Q: The target is Tubby C 2 from Clostridia, possibly a single domain of it: MRYYIKSKLFKIKEDFWVKNNRGEEVYFIDKEFFSFGLQFRVIENNNVLYRVREKLLKFMPSYEIYDSNDNIIGYVKKQITFFRDNILVESNYGNFEIEGDIWHYRYRINHNGRTVAYIDKELLSFTDNYYVDIDYENNPFIIALVVIIDNIIDKKNNN

The starting binder is a nanobody: QVQLQESGGGLVQAGGSLRLSCAVSGITSSIGSAYWYRQAPGKQRELVAIITSRGTTLYADSAKGRFTISRDNTKNTVYLQMDNLKPEDTAVYYCNADVGGDEYWGQGTQVTVSS

Folding the sequences together gives this model.
């Protein structure tokens, strides 16, 4: 399933909709910024499916993912290598690995040795959309991961 | 002033067990989320386990099935029970906790697992 996310590179505090390929609004991303960092919720039909909380560490930023019952279910960490940037996700669903050129919105999400999502921003505009092709059973969780990565990119652009 | 003090580290044979404690002192409010991290020589500090104020837990893959994080709010203490220890668990273990909207770190305790 392909979803579209409107990137607002200069305004990262705004709530936004994730749309399908028919232009229908599917997931609402409700963002809030605190002294501890970003928090956002992934919402479908007024139901909170996931809540993400950033944990600001001076040596390593990370993200905690909570389910609809407010149980902690996932943790996102950056893995630094000399030849590429990797982001690892440890969760109750298993591990996910983010691989590719995240800084240009061209990357994939891998799970159990296969690609479950592909992200690309091939449009040449500062306010252009990027798309997410998801091949996985839990689309809203993948959307949460993509929004986390978007926040990582936005933090680099604000430095 | 808030202080976190880890204890219970030491030398242990592979397959053995240790229980780490993190005593939180100098507080006027309850402990929020609490964490164990570890850092092996030449490696980045990594998460081991999380316990929330509500008691829900999350474990890193390296710890799942072997380690248990717990808390005793009456003693303001956070624990890490480490079972079936392996040489790759050798590291300095750090306690981290949210108290009163602020984040605090302990000094660390050395765990060494011999083969």
């Amino acid at each position: 399933m392909r979803y579209y996310i409107k990137s607002k590179l200069f305004k990262i505090k705004e709530d936004f909709w994730v749309k399908n390929n028919r232009g229908e609004e599917v997931y609402f991303i409700d963002k809030e910024f605190f002294s501890f960092g970003l928090q956002f919720r992934v919402i479908e039909n007024n139901n909170v499916l996931y809540r993400v909380r950033e944990k600001l560490l001076k040596f390593m930023p990370s993200y905690e993912i909570y389910d609809s019952n407010d149980n902690i279910i996932g943790y996102v960490k950056k893995q630094i290598t000399f030849f590429r940037d990797n982001i690892l996700v440890e969760s109750n669903y298993g591990n996910f690995e983010i691989e590719g050129d995240i800084w240009h919105y061209r990357y994939r999400i891998n799970h159990n040795g296969r690609t479950v999502a592909y992200i690309d921003k091939e449009l040449l505009s500062f306010t252009d959309n990027y798309y997410v092709d998801i091949d996985y059973e839990n689309n809203p969780f993948i959307i949460a991961l993509v929004v986390i990565i978007d926040n990582i990119i936005d933090k680099k652009n604000n430095n | 002033q808030v202080q976190l003090q880890e204890s219970g580290g030491g030398l242990v044979q592979a397959g053995g067990s240790l229980r780490l404690s993190c005593a939180v002192s100098g507080i006027t409010s309850s402990i929020g989320s609490a964490y164990w991290y570890r850092q092996a020589p030449g490696k980045q500090r990594e998460l081991v386990a999380i316990i929330t104020s509500r008691g829900t837990t999350l474990y890193a893959d390296s710890a799942k099935g072997r380690f248990t994080i717990s808390r005793d709010n009456t003693k303001n203490t956070v624990y890490l029970q480490m079972d079936n220890l392996k040489p790759e668990d050798t590291a300095v273990y750090y306690c981290n906790a949210d108290v009163g909207g602020d984040e605090y770190w302990g000094q660390g305790t050395q765990v060494t697992v011999s083969s």

How does it sit?

A: Numbering each chain sequentially, binder Y35 in CDR1 meets target K55 and E64, while CDR2 covers target N71 through Y75. CDR3 residues D98 and E103 face the target's basic pair, R53 and K55. All structures and outcomes here are computed predictions, untested by experiment.

Q: With that as the template, does Y35D+I50V bind more tightly?

A: No, less tightly, the predictions say. Binder Y35 hydrogen-bonds to target E64, and I50 rests against target E64 and I72. The variant has no reliable placement, but shorter side chains probably sacrifice packing, and aspartate may repel E64.

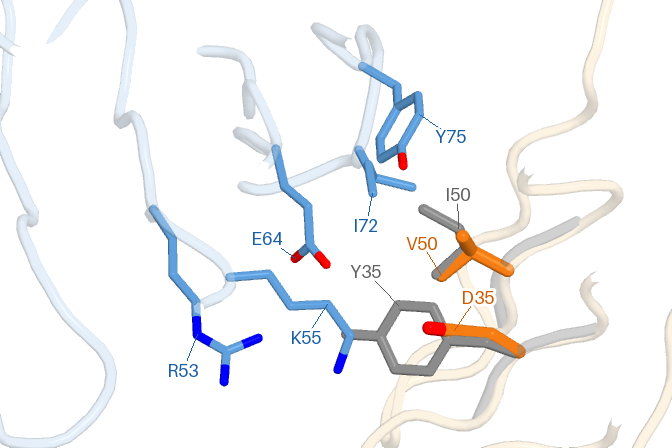
Y35D+I50V on the template's pose near target K55, E64 and I72, with old side chains gray, new ones orange and target residues blue. These views use one predicted model apiece and draw its polar contacts as dashes; a bond that most other predictions lack is treated as absent in the text.

Q: How does Y35R+E103G fare?

A: It is predicted to fare worse. Its pose is uncertain, but glycine cannot keep binder E103's salt bridge to target K55, and arginine would bring positive charge toward that same lysine.

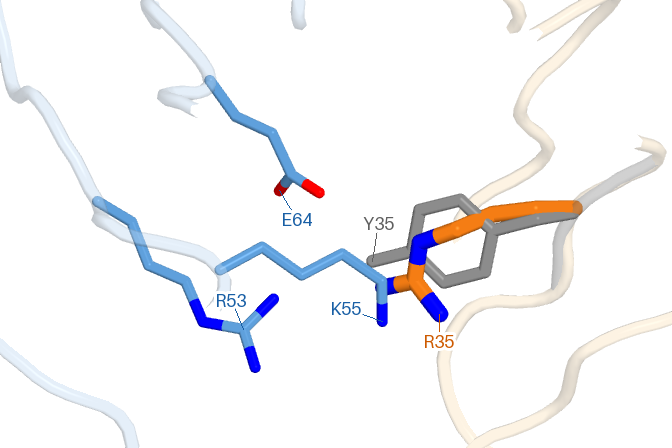
Y35R on the template's pose, near target R53, K55 and E64.

Q: Does T56R+L58V give the target a stronger partner?

A: No, a weaker one is expected, with no dependable pose. Binder T56 touches target N71, and L58 lies along target I72 through Y75. Valine may reach too little of that surface, while arginine may crowd its edge.

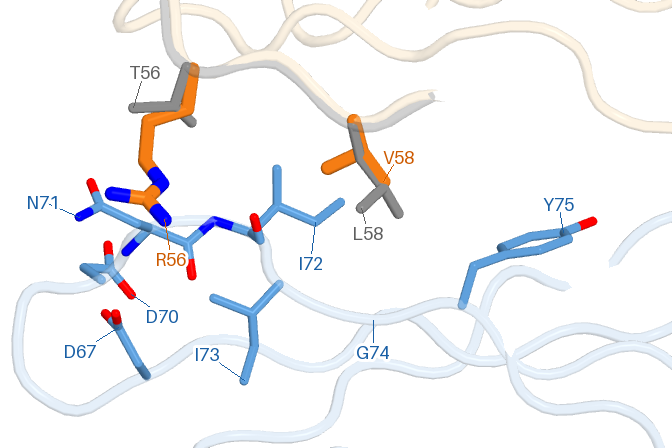
T56R+L58V on the template's pose, beside target D70 through Y75.

Q: Would T52E+N96D loosen the hold?

A: Yes, the modelled hold loosens. Binder T52 leans on target I72, and N96 hydrogen-bonds to target K55. With no clear placement, one guess is that charged glutamate suits the hydrophobic I72 and nearby target D70 poorly.

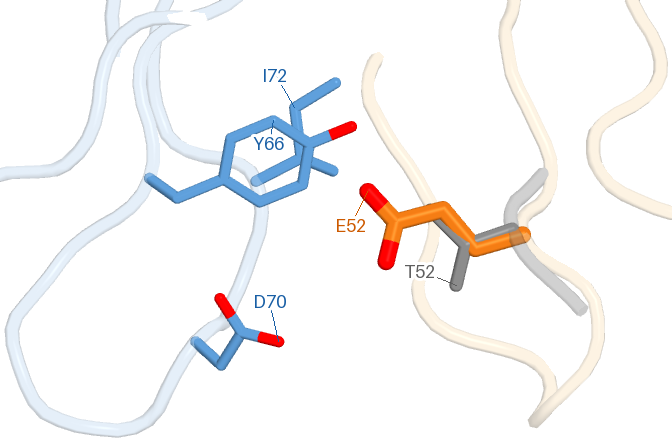
T52E on the template's pose, near target Y66, D70 and I72.

Q: Does T52S+D98N+E103D bind more tightly?

A: Yes, far more tightly by prediction, and it becomes the template. Binder D103 now pairs with both target R53 and K55, taking over from D98, whose replacement only grazes R53. Binder S52 still touches target I72. Elsewhere, binder S33 gains a hydrogen bond to target Y66, while I50 and R54 meet target Y75 and D70 respectively. One well-placed acid may suffice, though no change can be credited alone.

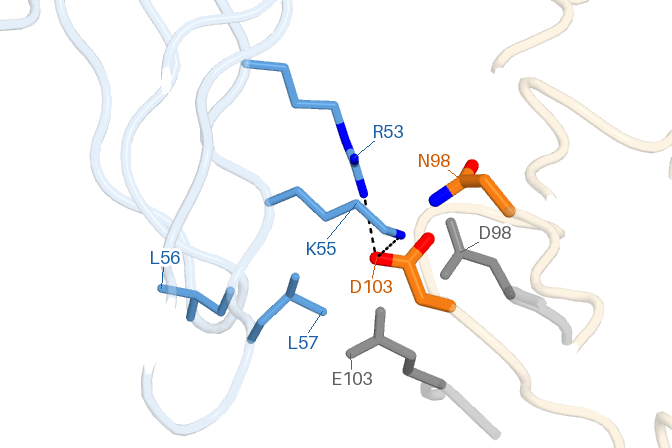
D98N+E103D beside target R53, K55, L56 and L57.

Q: How does S33D+Y35W+N96D compare with this template?

A: It fares worse in the predictions. Binder D33 and W35 keep the hydrogen bonds to target Y66 and E64, and D96 forms a salt bridge with target K55. Despite other gains, binder I50, S52 and L58 lose packing against target Y75, I72 and S91 respectively. Perhaps the bulkier ring shifts CDR2.

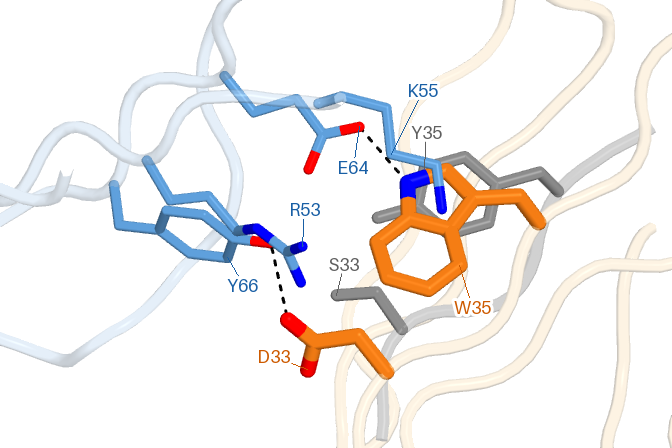
S33D+Y35W beside target R53, K55, E64 and Y66.

Q: Does S52L+L58Y make a stronger partner?

A: No, a far weaker one is predicted, without a settled pose. Binder S52 and L58 both sit against target I72, with L58 extending to target Y75 and S91. Larger side chains may not fit there.

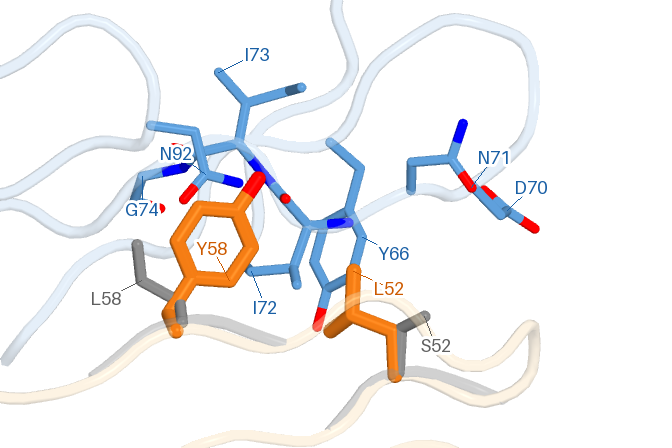
S52L+L58Y on the template's pose, near target Y66, I72, G74 and N92.

Q: Would you expect R54S+T56L to loosen the hold?

A: Yes, the predicted hold loosens greatly. Binder R54 rests on target D70, while T56 touches target N71 and hydrogen-bonds to the I72 backbone. The new placement is unclear, but leucine lacks the hydroxyl that bond needs.

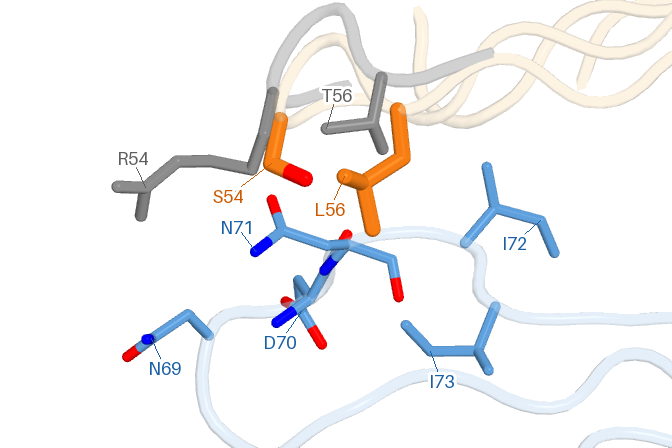
R54S+T56L on the template's pose, beside target N69 through I73.

Q: Does R54S+D103Q bind more tightly?

A: No, computed binding is far weaker. The binder sits differently, with S54 and Q103 hydrogen-bonding to target D15 and R41. Neutral glutamine cannot form the salt bridges to target R53 and K55, which probably anchor the template.

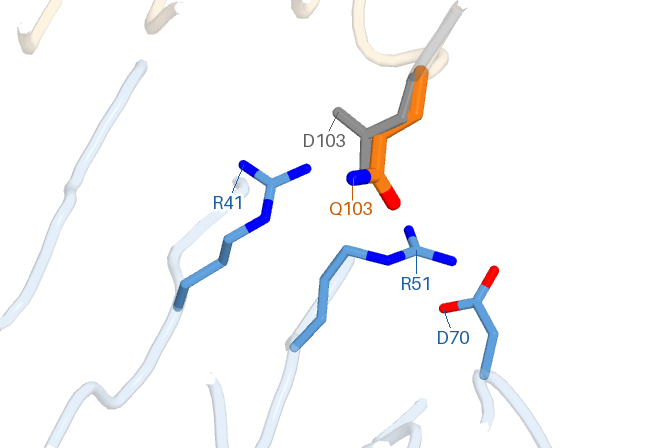
D103Q with the template laid onto the new pose, near target R41, R51 and D70.

Q: How does R54S+G101K fare?

A: It is expected to fare better, and becomes the template. Binder S54 hydrogen-bonds to target N71, and both S54 and S52 bond to the target's D70 backbone. Binder G101 only skims target F36 and R53, whereas K101 lies against target F34. Contacts with target S91 and N95 are lost. Since R54S is tolerated here, its companions probably explain the previous two trials.

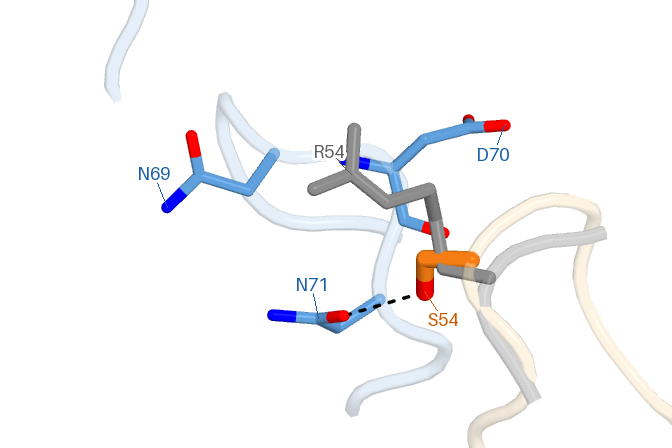
R54S beside target N69, D70 and N71.

Q: Is I50F+N98P a stronger partner?

A: No, a far weaker one, as modelled, with no trustworthy pose. Binder I50 packs against target Y75, where phenylalanine may be too bulky. Binder N98 hardly reaches target R53, but proline could distort CDR3.

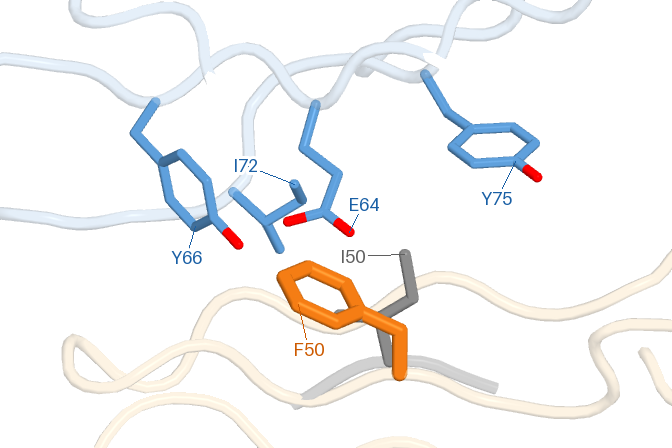
I50F on the template's pose, near target E64, Y66, I72 and Y75.

Q: Would S53P+D102Q loosen the hold?

A: No, it tightens the predicted hold, giving a new template. Local contacts don't explain this: binder P53 gives up serine's hydrogen bond to target D70, and Q102 loses a faint touch on target S35. Elsewhere, the backbones of binder T57 and D61 gain hydrogen bonds to target N92 and E90, and L58 regains target S91, though binder Y37 and K101 leave target L57 and F34. Proline may stiffen CDR2 in a useful shape.

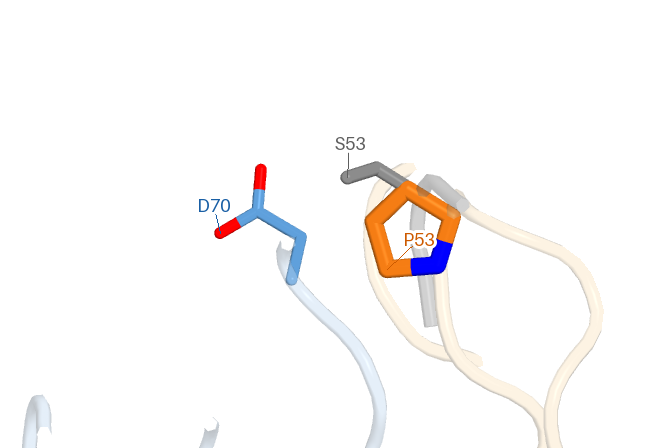
S53P beside target D70.

Q: Does K101G+D103E bind more tightly?

A: No, less tightly by prediction. Binder E103 keeps both salt bridges and Y37 regains target L57, but glycine loses most of K101's contact with target F36. That loss, a floppier loop or the longer acid could be responsible.

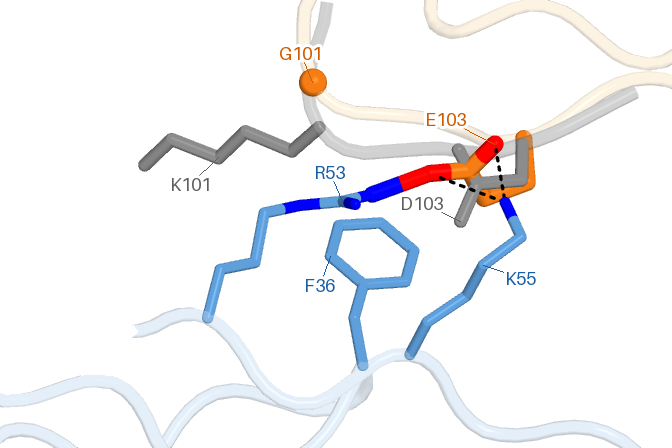
K101G+D103E beside target F36, R53 and K55.

Q: How does T56Q+N98G fare?

A: Far worse, in the predictions, and its placement is unresolved. Glutamine may be too long to reproduce binder T56's bond to the target's I72 backbone. Binder N98 makes little contact, but glycine could leave CDR3 too flexible.

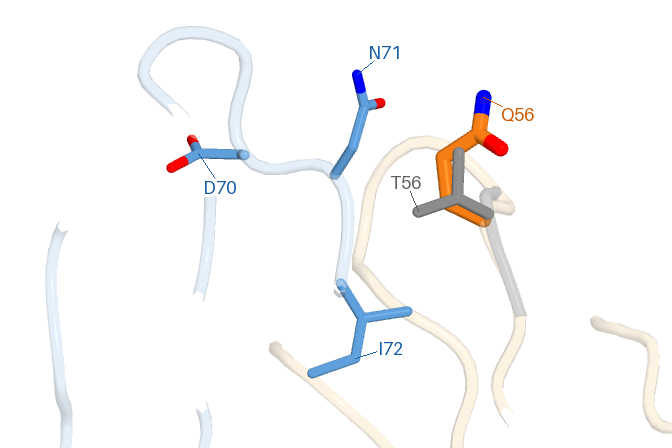
T56Q on the template's pose, beside target D70, N71 and I72.

Q: Does Y35F+T56K+D103G give a stronger partner?

A: No, a far weaker one is expected. No convincing pose emerges, plausibly because the binder loses the hydroxyls that bond to target E64 and the I72 backbone, along with the acid facing target R53 and K55.

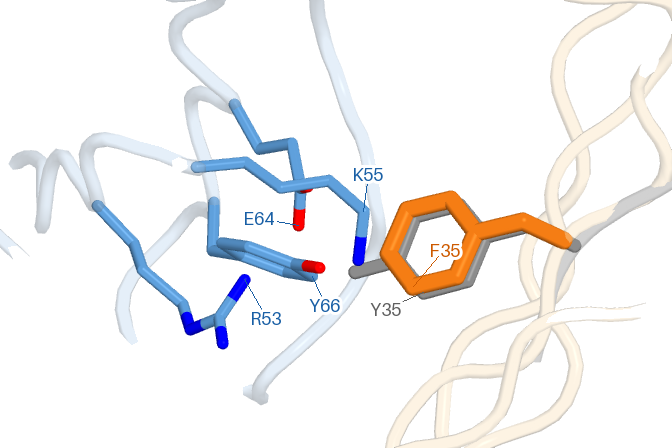
Y35F on the template's pose, near target R53, K55, E64 and Y66.

Q: Which design comes out best overall?

A: The one carrying T52S+S53P+R54S+D98N+G101K+D102Q+E103D, predicted to bind far better than the start, with a confidently modelled interface: QVQLQESGGGLVQAGGSLRLSCAVSGITSSIGSAYWYRQAPGKQRELVAIISPSGTTLYADSAKGRFTISRDNTKNTVYLQMDNLKPEDTAVYYCNANVGKQDYWGQGTQVTVSS

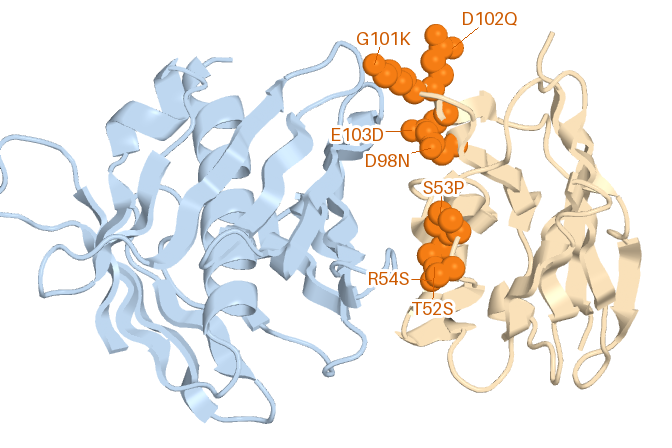
The final complex, with the target pale blue, the binder pale orange and side chains that differ from the start as orange spheres.

Q: What does this target want from a binder?

A: The predictions favor an acid at binder position 103, aspartate in the best design, facing target R53 and K55. Binder Y35 and N96 add hydrogen bonds to target E64 and K55. Small hydroxyl side chains at binder 52, 54 and 56 suit the target's D70 to I72 loop, with proline accepted at binder 53. Medium aliphatic residues at binder 47, 50 and 58 cover target I72 and Y75, while binder K101 and W105 reach target F36 and L57.

They disfavor removing the charge at binder 103, replacing Y35 or T56, adding bulk at 50, 52 or 58, and placing proline or glycine at 98. Every trial combines changes, so each single-position preference remains an inference.